# Antibody Fv variants against a RimI-like acetylase

The target is the ribosomal protein S18 acetylase RimI-like enzyme from Eubacteriales.

Target sequence: MIEYKNLDREIIREISEVYVKAFNCEPWNDKWTIECASKRISQMINCEGFNGLVAFDEEKLVGMILGSIEYYYDAVLFQIKELCVDPKIKGAGIGSKLLSEFITRLKAKGIDRVILLTLKTNETEGFYKKHGFKTFENMIMMGKEI

Starting Fv, numbered sequentially along each chain: VH: QVQLQQSGAELVRPGTSVKISCKASGYNVNLFDIGWVKQRPGHGLEWIGDISLYNGKTNYNEKFKGKATLTADTSSSTAYMQLSSLTSEDSAVYFCATLDSRANYWGQGTTLTVSS VL: DIQMTQSSSSFSVSLGDRTTITCKASEDIIELLAWFQQKPGNAPRLLISGASYLKTGVPSRFSGSGSGKDYTLSITSLQTEDVATYYCQQQFSQTYTFGGGTKLEIK

Here is the predicted structure of the unmutated complex.
């Protein structure tokens, strides 16, 4: 039985544990430490327009999604920054349920446009396409070392 | 609800080893990590390390590396702490606990006395 | 290692009074701080996590605050059952660290 609760500072450590487990595995293969993950989650919580949701299987945190409102000239957007599920329970559809529940709650708040950046793989892009997301083929992400 | 039951008090001689157990019971208990805490009389609480009941992954306080060895039996949801080369400084109460703030449960404590 | 300092090892206060217990971290722990209560012969009990989030079943006379390196546990209207030792714990680093404890006594 999965319960959803608003994401707040009470459970940053538990969120960070799931974050490290999820993103240090395939397909991301990152090298997050608990300290770095905690700083990132805390930073996101402090962003203006923050919203996040966590999924609990009874008392155990098993997934999270978060992001922030972005004001634009003609709309209030929501940018999803992170979505992850504990790899130990993959295959139970928690990521899909969490995304669907989160979008429903955003819609109830008057947000009708959601954007994100993700890896360009069949698994990640395909996951969001199955939930009605469309790839912006005219947009790119650019970086510069300085 | 998660419950943690520790093994009983130990009276041992210096230079020997001891193994303390912490049996976890409850729904999905293997998703929890088990932490170990030392408390000597007059010395507050010290964090020893933790272990995953899911895959046995450990993290140690550097102070206790070489002194404490954490293992787990996932089929019985039991964490173990072995303390080696015992001295009087190891005489303490040892607690196991879950780490989650929403599910913070503690064992009853195991008193270890190292006496010649 | 992040060191946690509780400046007072003990307090004596009167029933019904307000008291505060302080805890200082050696570095910024971004409010990843817990407060525990321990009575003799018992395991510690989690009172507060995330610096200010009171756990279910803990009386509302307990509250926590602070940020950066400096944190405070407040107890208003002290009761006899509040006689205990109080520990702070940082949960920011991989290896948790406790403060030295503050024993609260009622005179």
């Amino acid at each position: 039985m999965i319960e959803y609760k608003n994401l707040d500072r009470e459970i940053i450590r538990e969120i960070s544990e799931v974050y490290v487990k999820a993103f240090n595995c395939e397909p991301w293969n990152d090298k997050w430490t608990i300290e770095c993950a905690s700083k990132r989650i805390s930073q996101m919580i402090n962003c203006e327009g923050f919203n996040g949701l966590v999924a609990f299987d009874e008392e155990k945190l098993v997934g999270m999604i978060l992001g922030s409102i972005e004001y634009y000239y003609d709309a209030v957007l929501f940018q999803i920054k992170e979505l992850c599920v504990d790899p130990k329970i993959k295959g139970a559809g928690i990521g899909s349920k969490l995304l669907s529940e989160f979008i429903t709650r955003l819609k109830a708040k008057g947000i009708d446009r959601v954007i994100l950046l993700t890896l360009k793989t069949n698994e990640t892009e395909g996951f969001y396409k199955k939930h009605g997301f469309k790839t912006f083929e005219n947009m790119i992400m650019m970086g510069k070392e300085i | 609800q998660v419950q943690l039951q520790q093994s009983g008090a130990e009276l041992v001689r210096p230079g020997t080893s001891v193994k303390i157990s912490c049996k976890a019971s409850g729904y999905n208990v293997n998703l929890f990590d088990i932490g170990w805490v030392k408390q000597r009389p007059g010395h507050g609480l010290e964090w020893i390390g933790d272990i995953s009941l899911y895959n046995g992954k450990t993290n140690y306080n550097e102070k206790f590396k070489g002194k404490a060895t954490l293992t787990a039996d996932t089929s019985s949801s039991t964490a173990y702490m072995q303390l080696s080369s015992l001295t009087s400084e190891d005489s303490a109460v040892y607690f196991c606990a879950t780490l989650d703030s929403r599910a913070n449960y503690w064992g009853q404590g195991t008193t270890l006395t190292v006496s010649s | 290692d992040i060191q946690m300092t509780q400046s007072s090892s003990s307090f004596s206060v009167s029933l019904g009074d307000r008291t505060t217990i302080t805890c200082k971290a050696s570095e910024d722990i971004i409010e990843l701080l817990a407060w525990f209560q321990q009575k003799p012969g018992n395991a510690p009990r989690l009172l507060i996590s995330g610096a200010s989030y009171l756990k279910t079943g803990v009386p509302s006379r307990f509250s926590g605050s602070g940020s950066g390196k400096d944190y405070t546990l407040s107890i208003t209207s002290l009761q006899t059952e509040d006689v205990a030792t109080y520990y702070c714990q940082q949960q920011f680093s991989q290896t948790y660290t406790f403060g030295g404890g503050t024993k609260l006594e009622i005179k």

All structures and binding effects described here come from computational prediction, not from laboratory experiments.

## Design 1

Swapping VH phenylalanine 32 to tyrosine, VH tyrosine 54 to tryptophan and VL glutamate 31 to glutamine is predicted to be beneficial. The new aromatics rest against target Lys60 and Lys88 respectively, as the old ones do, while VL Gln31 gives up a salt bridge to target Arg9. The backbone hydrogen bond from VH Leu31 moves from Lys60 to Lys88. No single swap can be credited, and all three enter the parent sequence, the best so far.

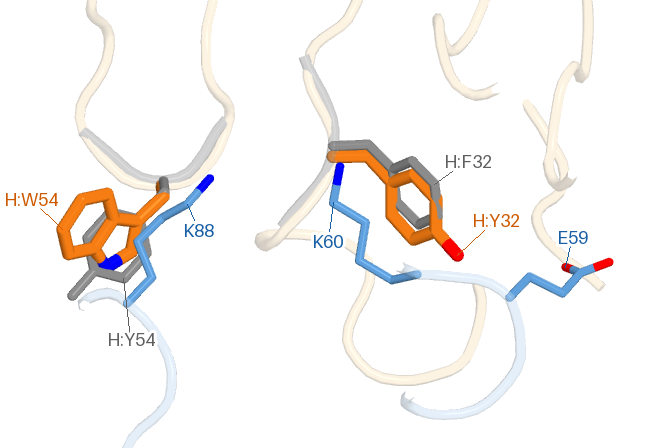
VH phenylalanine 32 to tyrosine and tyrosine 54 to tryptophan near target Lys60 and Lys88, with old side chains gray, new ones orange and target residues blue. The close-ups each come from a single predicted structure, whose polar contacts are dashed; the text goes by what most predictions agree on, which may be fewer bonds.

## Design 2

With VH arginine 102 to serine and VL serine 49 to asparagine, predicted affinity falls sharply. VH Ser102 trades a salt bridge with target Glu3 for hydrogen bonds to Glu14 and Glu59. VL Asn49, in the framework, bonds to the backbone of target Glu10, but VL Lys55 loses its salt bridge to that residue. The parent sequence stays.

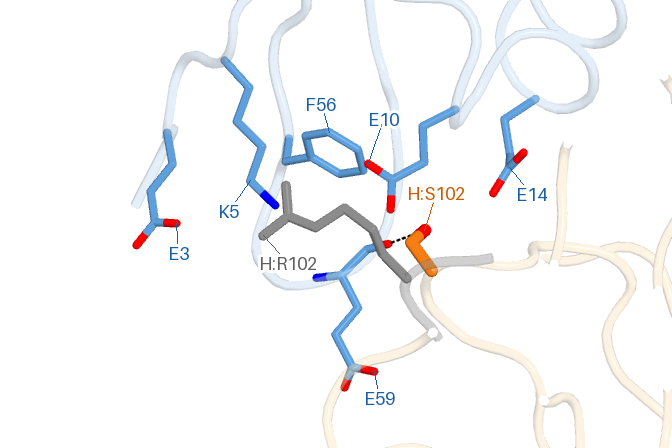
VH arginine 102 to serine, with target Glu3, Glu14, Phe56 and Glu59.

## Design 3

VL glutamine 94 to methionine scores far below the parent sequence and is discarded. The backbone of VL Gln94 bonds to target Glu35, whereas methionine finds no stable partner. VL Gln91 and Ser93 also lose their backbone bonds to target Arg13, suggesting that the swap unsettles CDR-L3 more widely.

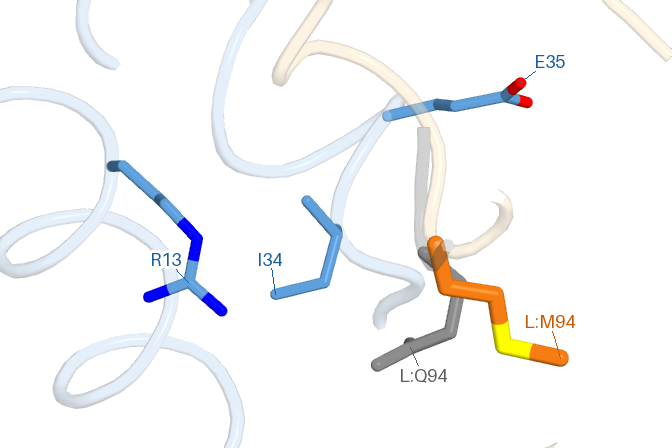
VL glutamine 94 to methionine, with target Arg13, Ile34 and Glu35.

## Design 4

Predicted affinity rises with VH tyrosine 105 to histidine and VL tyrosine 96 to leucine. Histidine preserves the hydrogen bond and packing with target Glu59, while leucine largely withdraws from Arg13. VH Ser101 and VL Ser49 gain bonds to the backbone of target Glu10, so the smaller side chains may let neighboring residues settle better. Both swaps are carried forward.

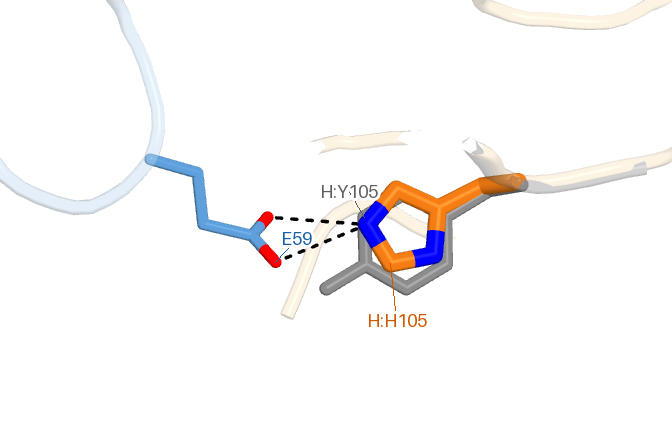
VH tyrosine 105 to histidine beside target Glu59.

## Design 5

Together, VH tyrosine 27 to phenylalanine, VL isoleucine 30 to proline and VL glycine 50 to valine are predicted to be strongly deleterious. No reliable binding arrangement emerges, so explanations are tentative. Phenylalanine lacks the hydroxyl that can bond to target Asp57, proline constrains a loop lying against Ser38 and Lys39, and valine adds bulk near Arg9 and Glu10. None is kept.

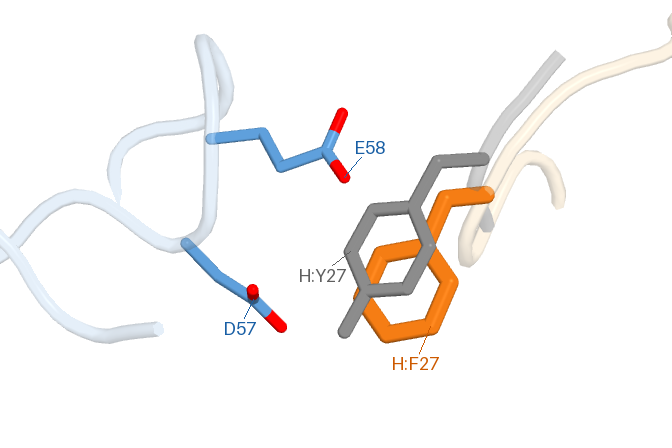
VH tyrosine 27 to phenylalanine, with target Asp57 and Glu58.

## Design 6

VH aspartate 100 to lysine lowers predicted affinity and is rejected. The aspartate sits near the like charge of target Glu14 but forms a salt bridge with Lys60. Lysine pairs with target Glu17 instead, approaches the positive Arg13, and costs VH Ser101 its bonds to Glu10 and Glu14. Charge reversal apparently exchanges one repulsion for another while disturbing CDR-H3.

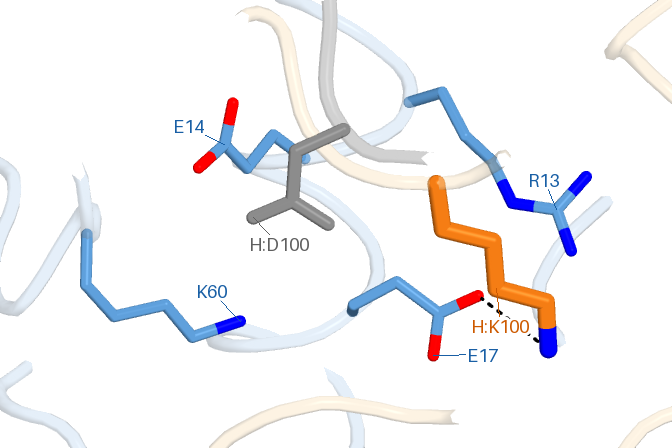
VH aspartate 100 to lysine among target Arg13, Glu14, Glu17 and Lys60.

## Design 7

VH arginine 102 to glutamine scores below the parent sequence, which is retained. Glutamine still lies against target Phe56 and adds contacts with Glu10 and Ile11. However, the Glu3 salt bridge disappears, as does the bond from VL Ser49 to target Glu10.

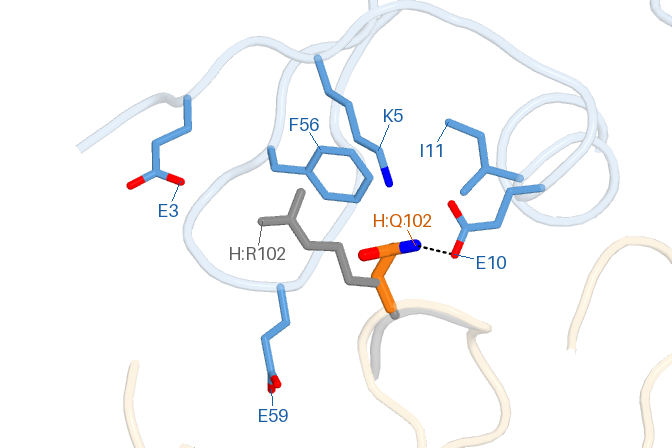
VH arginine 102 to glutamine, with target Glu3, Glu10, Ile11 and Phe56.

## Design 8

Swapping VH arginine 102 to valine is predicted to be deleterious. Valine touches target Phe56 but offers no polar side-chain group in these acidic surroundings, and VH Asp100 loses its salt bridge to target Lys60. Hydrophobic contact alone seems insufficient, and arginine stays.

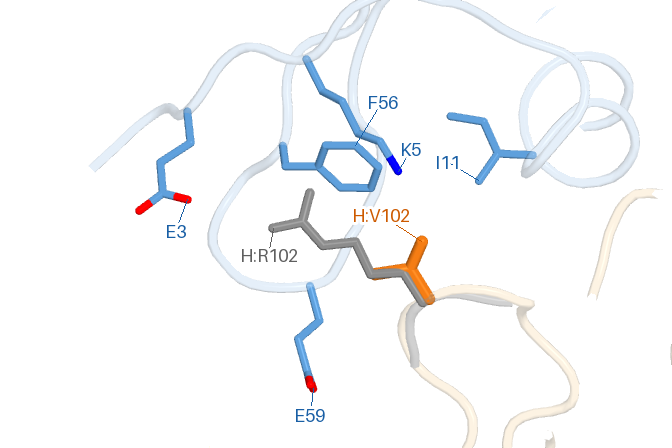
VH arginine 102 to valine, with target Glu3, Phe56 and Glu59.

## Design 9

Predicted affinity falls steeply with VH leucine 31 to tryptophan and VH tyrosine 32 to arginine. Tryptophan reaches further, to target Val62 and Ile89, but loses the backbone bond to Lys88. Arginine leaves target Lys60 for the backbone of Glu58, and VH Asn28 loses its bond to target Asp57. The added bulk and charge may displace CDR-H1, and neither swap is adopted.

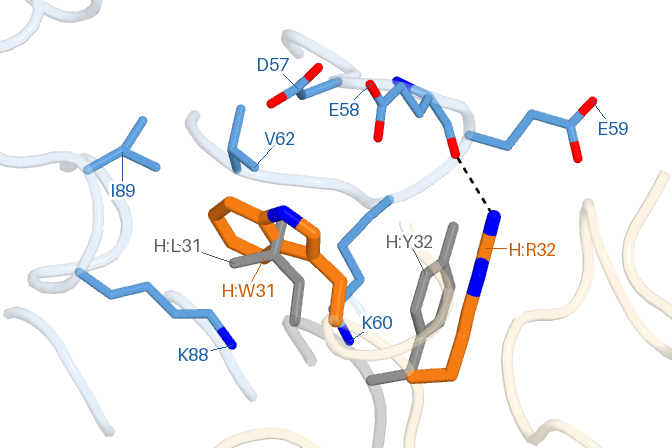
VH leucine 31 to tryptophan and tyrosine 32 to arginine, with target Glu58, Lys60, Val62, Lys88 and Ile89.

## Design 10

Reverting VH tryptophan 54, VH histidine 105 and VL leucine 96 to tyrosine scores far below the parent sequence. The VH contacts with target Lys88 and Glu59 persist, and VL Tyr96 gains a hydrogen bond to target Arg13. Yet the CDR-L3 backbone loses its bonds to Arg13 and Glu35, which may outweigh that gain. The reversions are dropped.

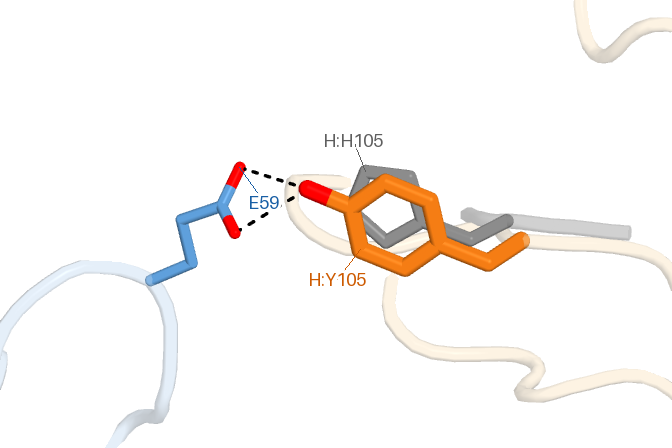
VH histidine 105 to tyrosine beside target Glu59.

## Design 11

VH leucine 31 to tyrosine with VH tyrosine 32 to leucine causes a large fall in predicted affinity. VH Tyr31 keeps target Lys60 but releases Lys88, VH Leu32 makes no lasting contact, and the salt bridge from VH Asp100 to Lys60 breaks. The placement of the ring appears to matter, and the parent sequence stands.

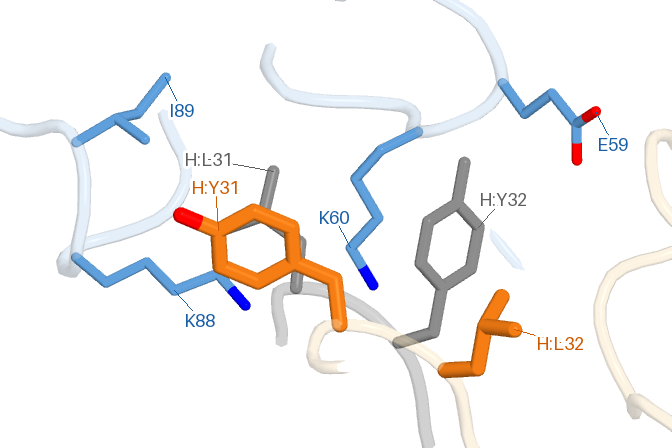
VH leucine 31 to tyrosine and tyrosine 32 to leucine, with target Lys60 and Lys88.

## Design 12

On its own, VH arginine 102 to serine is predicted to be neutral and is not adopted. Serine keeps the contact with target Phe56 and bonds to the backbone of Glu59, perhaps compensating in a way that glutamine and valine do not. The Glu3 salt bridge is therefore dispensable in the model. This casts suspicion on VL Asn49 in design 2, although the parent sequences differ.

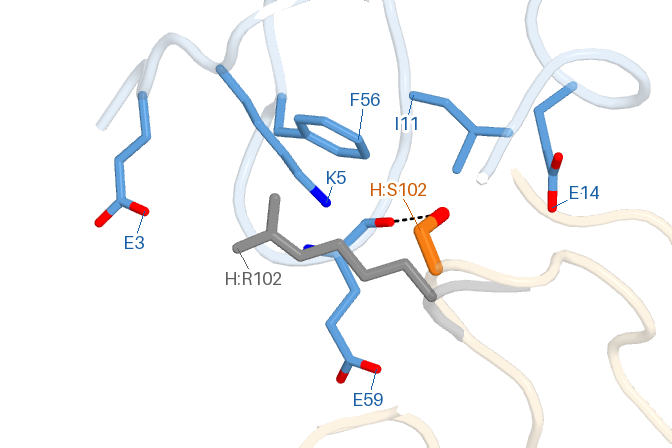
VH arginine 102 to serine, with target Glu3, Phe56 and Glu59.

## Design 13

VL serine 93 to tyrosine scores level with the parent sequence, so serine remains. The backbone bond to target Arg13 survives and the ring meets Glu35, but VL Gln94 loses its hold on target Ile34 and Glu35. Gains and losses seem to cancel.

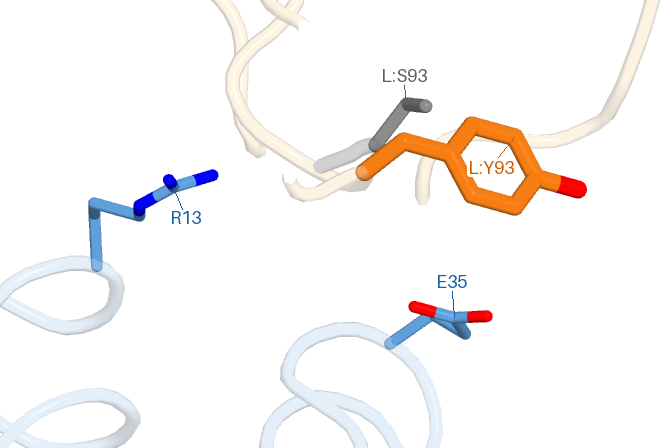
VL serine 93 to tyrosine, with target Arg13 and Glu35.

## Design 14

The combination of VH tryptophan 54 to tyrosine, VL tyrosine 53 to arginine and VL phenylalanine 92 to leucine is predicted to be deleterious. VH Tyr54 still meets target Lys88. VL Arg53 gains a salt bridge to target Asp8 but leaves Arg9, and VL Leu92 no longer reaches target Ser38. Reduced aromatic packing is a plausible cause, though no swap is isolated. None is retained.

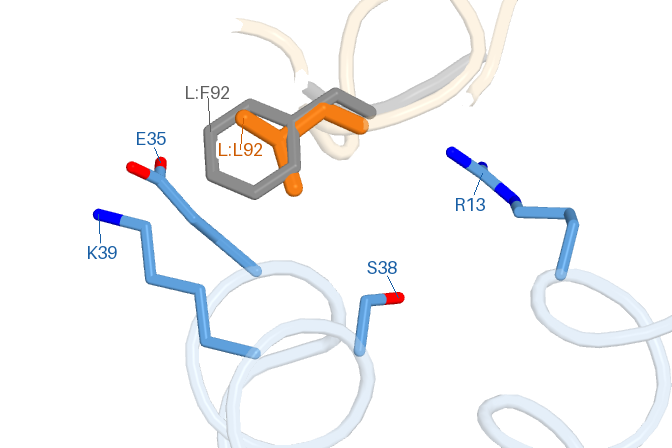
VL phenylalanine 92 to leucine, with target Glu35, Ser38 and Lys39.

## Design 15

Predicted affinity falls with VL serine 93 to aspartate and VL glutamine 94 to methionine, and both are discarded. Aspartate keeps the backbone bond to target Arg13 but brings negative charge close to Glu35. Methionine only grazes the target, giving up glutamine's contacts with Ile34 and Glu35, consistent with design 3.

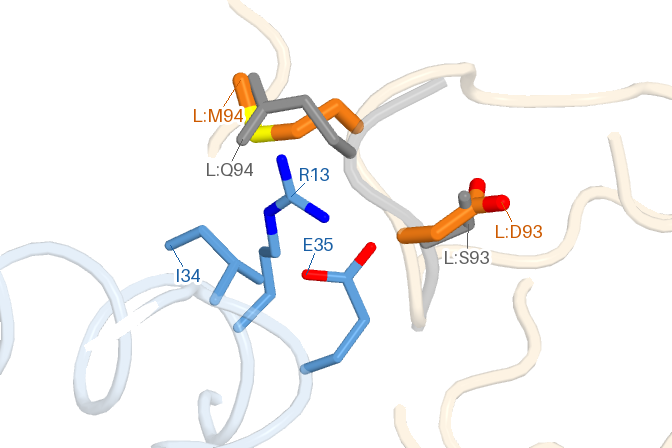
VL serine 93 to aspartate and glutamine 94 to methionine, with target Arg13, Ile34 and Glu35.

## Design 16

VL leucine 32 to phenylalanine is predicted to be beneficial and is kept. The ring retains leucine's contacts with target Ile12 and Arg13 and extends to Ser38. Nearby, VL Ile30 shifts from target Ser38 to Ser42 and gains a backbone bond to Arg9. The larger side chain probably fills the space between these helical segments more completely.

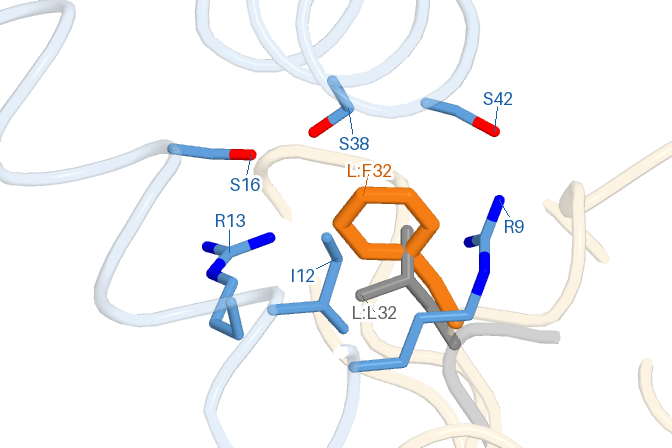
VL leucine 32 to phenylalanine, with target Arg9, Ile12, Arg13, Ser38 and Ser42.

## The resulting Fv

Design 16 is the best overall, scoring far above the starting Fv with a confidently predicted interface. It carries VH Tyr32, Trp54 and His105, and VL Gln31, Phe32 and Leu96.

Final sequence: VH: QVQLQQSGAELVRPGTSVKISCKASGYNVNLYDIGWVKQRPGHGLEWIGDISLWNGKTNYNEKFKGKATLTADTSSSTAYMQLSSLTSEDSAVYFCATLDSRANHWGQGTTLTVSS VL: DIQMTQSSSSFSVSLGDRTTITCKASEDIIQFLAWFQQKPGNAPRLLISGASYLKTGVPSRFSGSGSGKDYTLSITSLQTEDVATYYCQQQFSQTLTFGGGTKLEIK

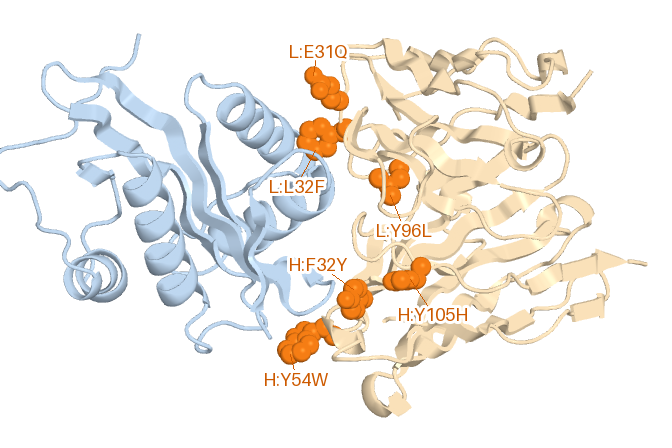
The final complex, with the target pale blue, the Fv pale orange and side chains that differ from the start shown as orange spheres.

## What the predictions favor

On the VL side, the predictions favor aromatic packing: VL Phe32 against target Ile12, Arg13 and Ser38, VL Phe92 against Glu35 to Lys39, and VL Tyr53 along Asp8 to Glu10. Phe32 has the clearest support, from a swap made alone. CDR-L3 does best with glutamine at VL 94 and with its backbone bonded to target Arg13.

On the VH side, the favored arrangement places VH Leu31, Tyr32 and Trp54 against target Lys60 and Lys88, with VH Tyr27 and His105 hydrogen-bonding to target Asp57 and Glu59. VH 100 prefers aspartate, paired with Lys60, and VH 102 accepts arginine or serine.

The predictions disfavor lysine at VH 100, glutamine or valine at VH 102, and methionine at VL 94. Combined swaps also argue, less specifically, against a bulky aromatic at VH 31 with loss of the ring at VH 32, and against asparagine at VL 49. A new salt bridge or hydrogen bond is unlikely to improve predicted affinity if it disrupts the surrounding loop's contacts.